Replacements in an antibody Fv against a Bacillota heavy metal transporter

A loop phenylalanine stands out in this site on a heavy metal transporter from Bacillota, amid acidic loops, a partly hydrophobic sheet edge and a neighboring helix. The binder is an antibody Fv. All structures here are computational predictions, and every outcome comes from assessing the predicted interface, not from measurement.

Target sequence: MKKTLKLTGFDCGACAAKAERAIRKIDGVQNASINLFTERLSIEYEGDAERILHAAAAACKKIESDAVLHIV

Starting Fv: VH: EVQLLESGPELVRLGASVKVSCKASGYTFTRHKIYWVKQSHGKSLEWIGYIRPFVSATSYNQKFKGKATLTVDKSSSTAFMHLNSLTSEDSAVYYCARFRVRRKGKPGKSYWGQGTSVTVSS VL: DIVMTQAAPSVPVTPGESVSISCRSSKSVTTLFGDTLLYWFLQRPGQSPQLLIYRASNRASGVPDRFSGSGSGTAFTLRISKVEAEDVGVYYCMQDIVEPYTFGGGTKLDVK

Numbering runs sequentially along each chain. Antibody residues are marked heavy-chain or light-chain, and all others belong to the target. Each mutant is built on and compared with the baseline, the best design so far.

Mutant 1. Heavy-chain p.Arg52Met + light-chain p.Asp35Phe is predicted to bind worse than the starting Fv. In CDR-H2, heavy-chain Arg52 forms a salt bridge with Glu39, lies against Phe37 and hydrogen-bonds to the backbone of Leu36 and Phe37. In CDR-L1, light-chain Asp35 pairs with Lys61 and touches Val68. Neither new side chain can form a salt bridge, which may explain the result, but the mutant has no reliable pose.

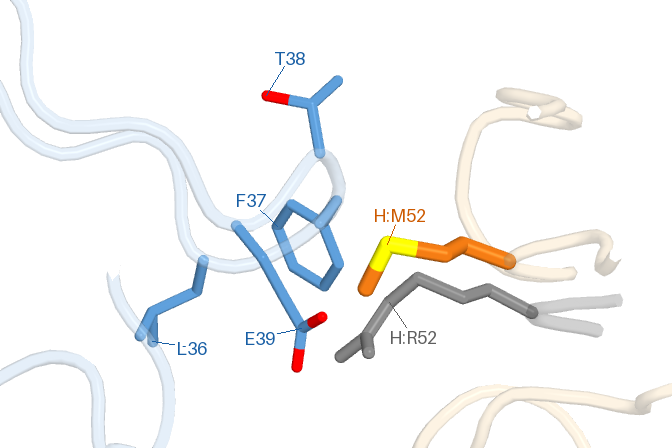
Heavy-chain p.Arg52Met is shown with the old side chain in gray, the new one in orange, and target Leu36, Phe37, Thr38 and Glu39 in blue. Each close-up shows one of several predicted models, with close polar atoms joined by dashes; the discussion ignores those that don't recur across predictions.

Mutant 2. Heavy-chain p.Arg102Asp + light-chain p.Leu37Ala is disfavored by the calculation. Heavy-chain Arg102 in CDR-H3 rests on Asp66, and light-chain Leu37 in CDR-L1 covers Val68. The new contacts are uncertain, but aspartate could repel the acidic loop, and alanine offers less hydrophobic surface.

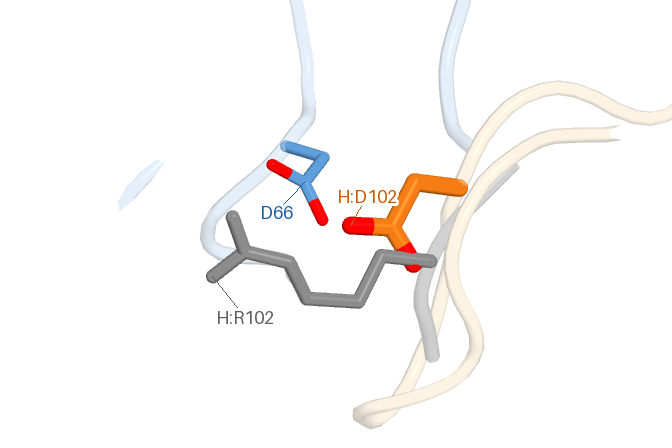
Heavy-chain p.Arg102Asp is shown beside target Asp66.

Mutant 3. Light-chain p.Glu99Met is predicted to be damaging. This CDR-L3 glutamate forms a salt bridge with Lys6 on a target strand. The mutant cannot be placed with confidence, but the lone replacement suggests that the negative charge matters.

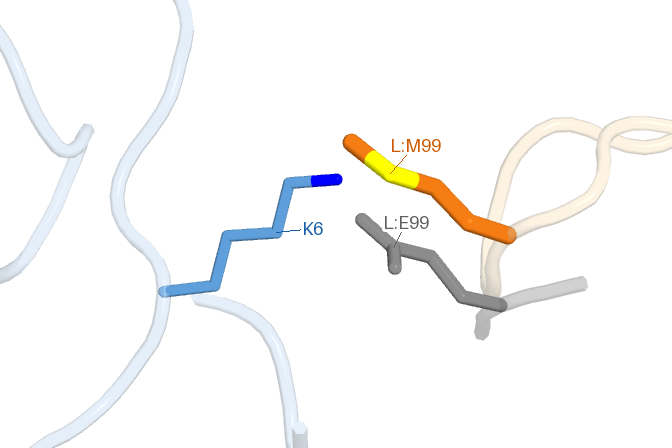
Light-chain p.Glu99Met is shown beside target Lys6.

Mutant 4. Heavy-chain p.Arg102Lys + light-chain p.Asp35Gly + light-chain p.Leu37Phe is less likely to bind, by the model. Lysine preserves the positive charge near Asp66, while glycine removes the partner of Lys61 and phenylalanine adds bulk where leucine meets Val68. No dependable pose emerges, and the effects cannot be separated.

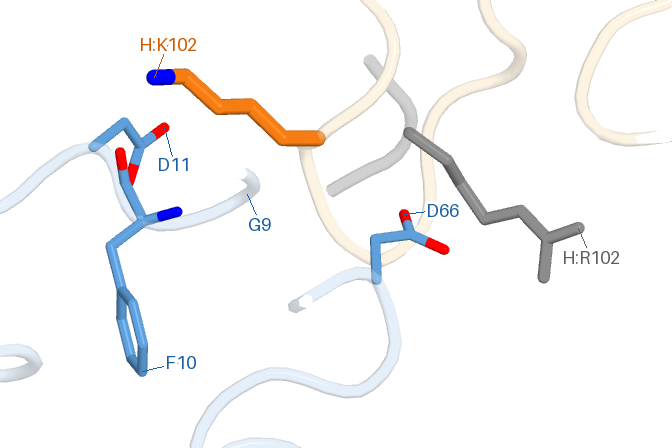
Heavy-chain p.Arg102Lys is overlaid on the baseline pose with target Gly9, Phe10, Asp11 and Asp66.

Mutant 5. Light-chain p.Leu37Lys + p.Ile97Asn is computed to be unfavorable. Light-chain Ile97 in CDR-L3 contacts Val72, and its backbone hydrogen-bonds to His70. Both replacements put polar groups at positions facing valines, Val68 and Val72, plausibly a poor match, although the resulting geometry is unresolved.

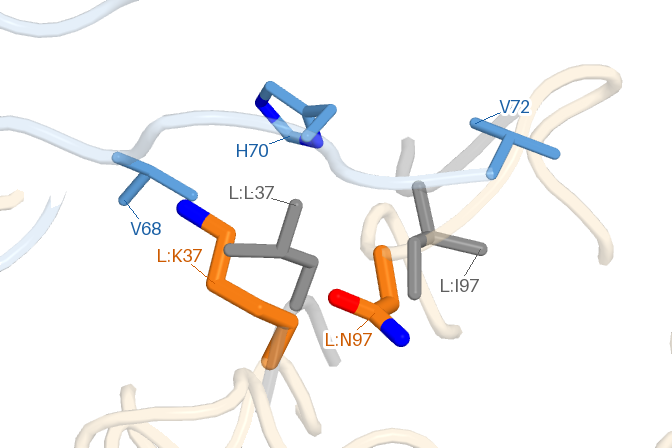
Light-chain p.Leu37Lys + p.Ile97Asn is shown with target Val68, His70 and Val72.

Mutant 6. Light-chain p.Leu32Thr + p.Leu37Phe is predicted to bind worse. Light-chain Leu32 in CDR-L1 makes a backbone-to-backbone hydrogen bond with Ile71 and nestles against Ile71 and Val72. The shorter, more polar threonine may cover this patch poorly, but the pose is uncertain and the phenylalanine could also be responsible.

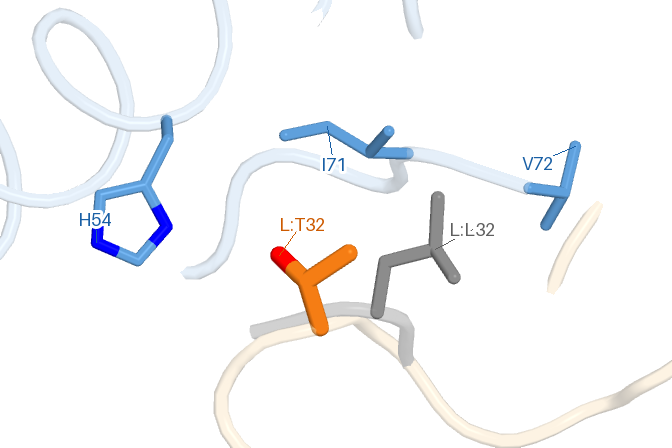
Light-chain p.Leu32Thr is shown with target His54, Ile71 and Val72.

Mutant 7. With light-chain p.Leu37Phe + p.Glu99Ile, the Fv is less likely to bind, by the model. Isoleucine, like methionine in mutant 3, cannot pair with Lys6, and an aromatic ring may crowd Val68. Without a trustworthy pose, both explanations remain inferences.

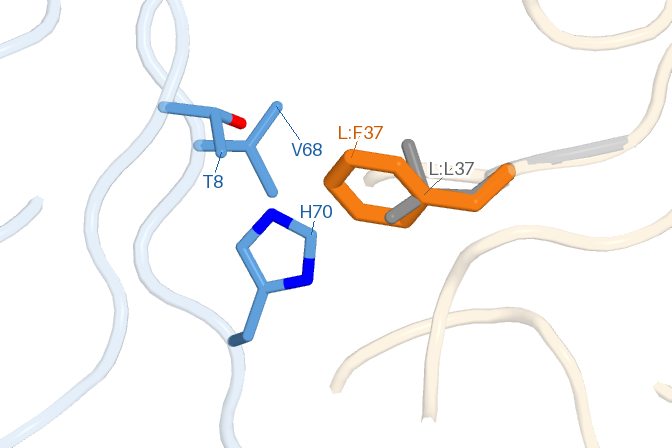
Light-chain p.Leu37Phe is overlaid on the baseline pose with target Thr8, Val68 and His70.

Mutant 8. Heavy-chain p.Arg103Lys + light-chain p.Thr31Asp + light-chain p.Asp35Ile is predicted to be damaging, so the starting Fv remains the baseline. Heavy-chain Arg103 in CDR-H3 forms a salt bridge with Asp11, which lysine could in principle keep. Light-chain Thr31 in CDR-L1 grazes the largely hydrophobic stretch from Val68 to Ile71. A charge there, or loss of the Lys61 bridge, could be costly, but the new arrangement is unclear.

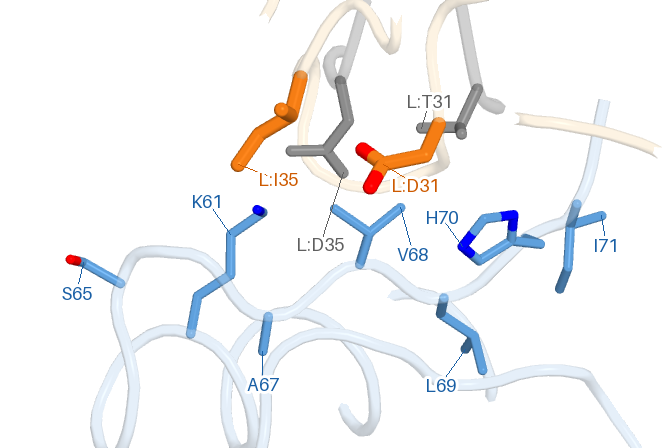
Light-chain p.Thr31Asp + p.Asp35Ile is overlaid on the baseline pose with target Lys61, Ser65 and Ala67 through Ile71.

Mutant 9. Light-chain p.Ile97Val is predicted to be advantageous and enters the baseline. Valine keeps the backbone hydrogen bond to His70, with less contact at Val72. Elsewhere, heavy-chain Tyr50 gains a hydrogen bond to Lys6, while Asp11 loses its backbone bond to heavy-chain Arg31 and its packing with heavy-chain Arg103. The smaller side chain may let the Fv settle differently, but these contacts do not clearly explain the gain.

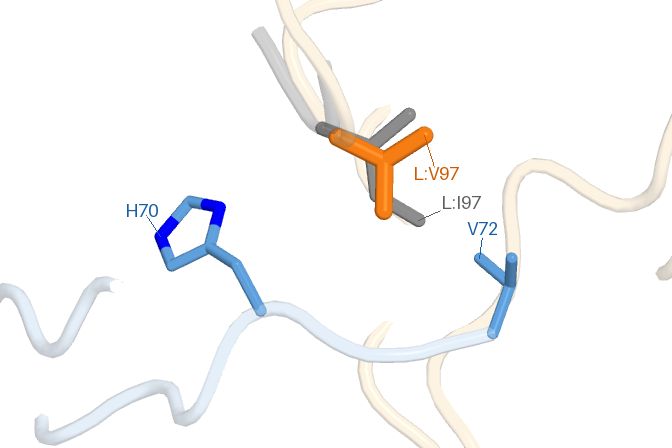
Light-chain p.Ile97Val is shown with target His70 and Val72.

Mutant 10. Light-chain p.Leu32Gly is predicted to bind far worse. In the baseline, this leucine holds Ile71 and Val72 as before and also hydrogen-bonds to His54 through its backbone. The mutant has no reliable pose. Glycine removes the hydrophobic side chain and probably loosens the loop that presents those backbone bonds.

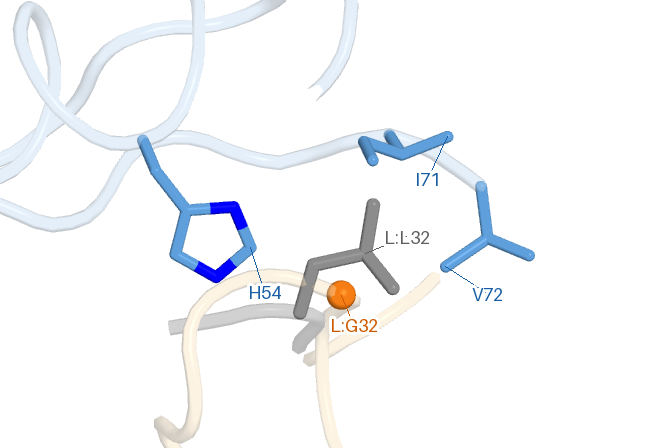
Light-chain p.Leu32Gly is shown with target His54, Ile71 and Val72.

Mutant 11. Heavy-chain p.Arg52Ile + p.Arg102Lys is computed to be favorable, and both replacements carry forward. Heavy-chain Arg52 by now touches Glu39 without a salt bridge and bonds to the Leu36 backbone, whereas isoleucine only brushes Phe37. Heavy-chain Lys102 stays against Asp66 and adds salt bridges to Asp11 and Glu64. Heavy-chain Arg103 gains a bridge to Asp66, and heavy-chain Tyr50 loses its bond to Lys6. Better pairing with the acidic loops is a plausible cause, but neither replacement is tested alone, and the same lysine appears in the disfavored mutant 4.

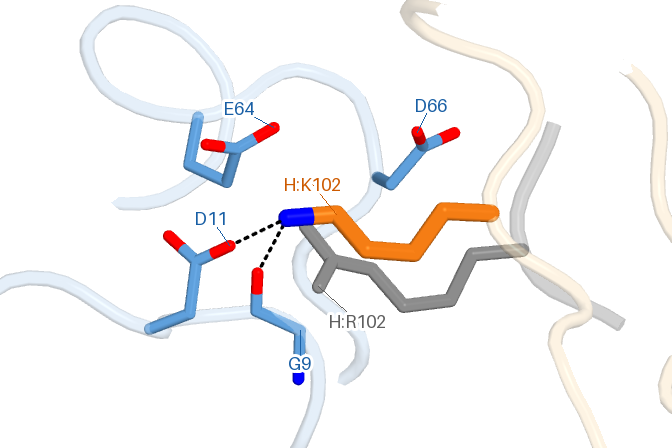
Heavy-chain p.Arg102Lys is shown with target Gly9, Asp11, Glu64 and Asp66.

Mutant 12. Light-chain p.Ser28His + p.Thr30Tyr is strongly disfavored by the calculation. Both original CDR-L1 residues merely skim Val72. The tyrosine does likewise, and the histidine makes no lasting contact. However, Val72 loses packing with light-chain Leu32 and Val97, and heavy-chain Lys102 loses its Glu64 bridge. Larger side chains at the rim may therefore disturb contacts elsewhere.

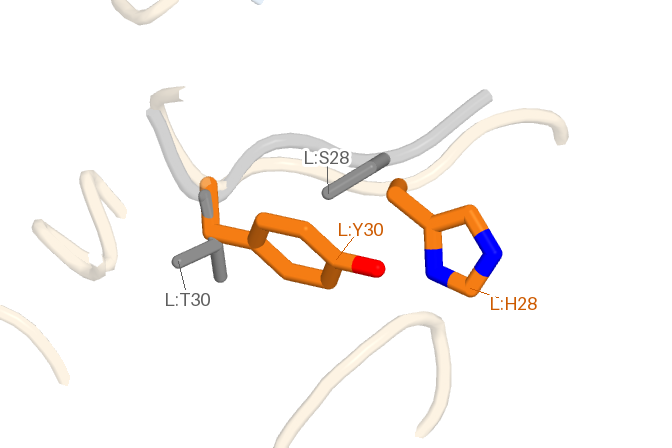
Light-chain p.Ser28His + p.Thr30Tyr is shown with no target residue near enough to draw.

Mutant 13. Light-chain p.Ser28Gly + p.Phe33Tyr + p.Tyr101Thr is predicted to bind worse. Light-chain Phe33 in CDR-L1 lies between helix and strand, against Leu53, His54, Ala57, Leu69 and Ile71. Tyrosine contacts only the helix, at His54, Ala57, Ala58 and Lys61, perhaps because its hydroxyl suits the hydrophobic groove poorly. In CDR-L3, threonine drops the hydrogen bond from light-chain Tyr101 to Lys6, while light-chain Gly28 still skims Val72. Salt bridges from CDR-H3 to Glu64 and Asp66 also disappear, as does light-chain Leu37 packing against Val68.

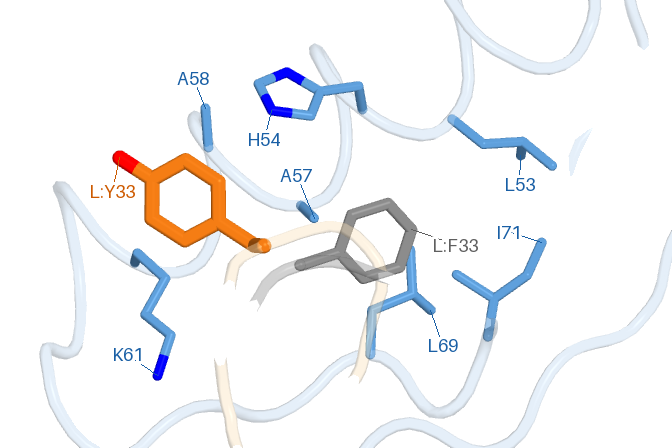
Light-chain p.Phe33Tyr is shown with target Leu53, His54, Ala57, Ala58, Lys61, Leu69 and Ile71.

Mutant 14. Light-chain p.Thr30Ser + p.Thr31Ala is much less likely to bind, by the model. The threonines' faint contacts along Val68 to Val72 shrink to a glancing one between the alanine and Val68. Light-chain Leu32 gains packing with His54 but loses Val72 and its backbone bond to Ile71, and light-chain Phe33 loses Leu53. Heavy-chain Tyr50 regains its Lys6 bond, but heavy-chain Arg103 approaches the like-charged Lys61. The threonines may help position their neighbors in this pose.

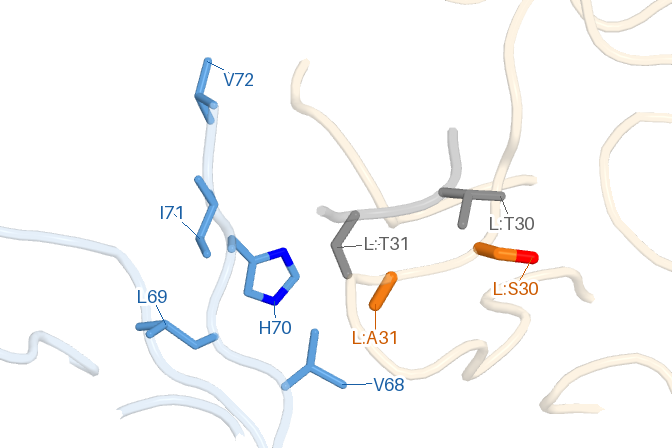
Light-chain p.Thr30Ser + p.Thr31Ala is shown with target Val68 through Val72.

Mutant 15. Heavy-chain p.Phe99Tyr + heavy-chain p.Arg103Thr + light-chain p.Thr31Ala is predicted to bind better and becomes the baseline. The pose shifts. Heavy-chain Arg103 has a salt bridge and a backbone hydrogen bond to Asp66, whereas threonine sits against Ser65, bonding through both backbone and hydroxyl. Heavy-chain position 99 in CDR-H3 has no stable target contact either way, and light-chain Ala31 lightly touches Val68, Leu69 and Ile71. Heavy-chain Lys33 escapes the like-charged Lys6 and pairs with Asp11, and heavy-chain Tyr50 bonds to Glu39. In exchange, heavy-chain Phe54 leaves Phe37 and heavy-chain Lys102 leaves Glu64. The gain may reflect this rearrangement, and no single replacement can be credited.

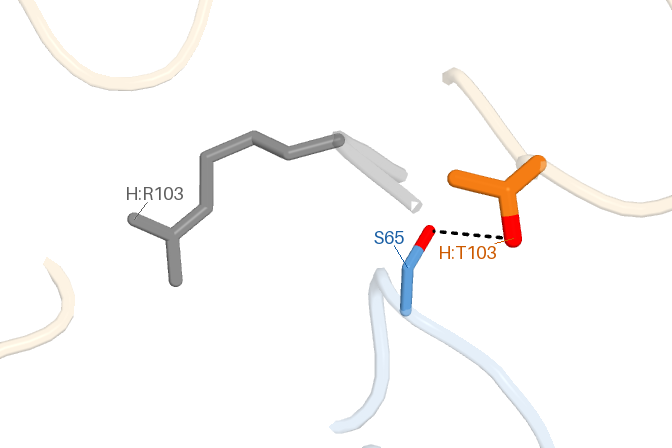
Heavy-chain p.Arg103Thr is shown beside target Ser65, with the previous binder overlaid on the new pose.

Mutant 15 is the best design overall, with a confidently modelled interface, and is predicted to bind far better than the start. It carries heavy-chain p.Arg52Ile + p.Phe99Tyr + p.Arg102Lys + p.Arg103Thr and light-chain p.Thr31Ala + p.Ile97Val.

Final Fv: VH: EVQLLESGPELVRLGASVKVSCKASGYTFTRHKIYWVKQSHGKSLEWIGYIIPFVSATSYNQKFKGKATLTVDKSSSTAFMHLNSLTSEDSAVYYCARYRVKTKGKPGKSYWGQGTSVTVSS VL: DIVMTQAAPSVPVTPGESVSISCRSSKSVTALFGDTLLYWFLQRPGQSPQLLIYRASNRASGVPDRFSGSGSGTAFTLRISKVEAEDVGVYYCMQDVVEPYTFGGGTKLDVK

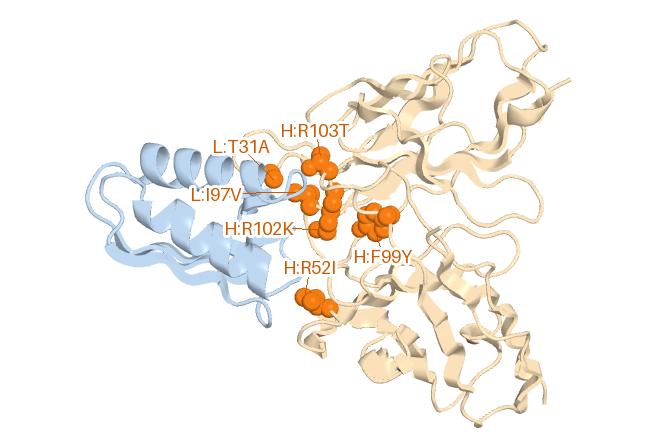
The final complex is shown with the target in pale blue, the binder in pale orange, and side chains that differ from the start as orange spheres.

The predictions favor a hydrophobic grip on the target's helix and sheet edge. Light-chain Phe33 fills the groove, light-chain Leu37 covers Val68, and light-chain Leu32 lies on Leu69 and Ile71, its backbone now bonded to Leu69. Light-chain Val97 offers a compact side chain and a backbone bond to His70. Acidic partners flank this patch, with light-chain Asp35 meeting Lys61 and light-chain Glu99 meeting Lys6.

Toward the acidic surface, the predictions favor well-placed positive charges and hydroxyls. Heavy-chain Lys33, Arg100 and Lys102 together engage Asp11, Glu39 and Asp66, while heavy-chain Tyr50 and Thr103 bond to Glu39 and Ser65, respectively. Heavy-chain Ile52 rests against Asp11 and Glu39, and nonpolar heavy-chain Phe54, Val55 and Ala57 cover the loop bearing Leu36 and Phe37.

The clearest things to avoid, by the model, are stripping the side chain from light-chain Leu32 and making light-chain Glu99 hydrophobic. Evidence from combined replacements also argues against changing light-chain Phe33, Asp35 or Leu37, or adding bulk at light-chain positions 28 and 30. Light-chain Ala31 and heavy-chain Lys102 occur in both favored and disfavored mutants, so the predictions support them only alongside the replacements that accompany them in the favored ones.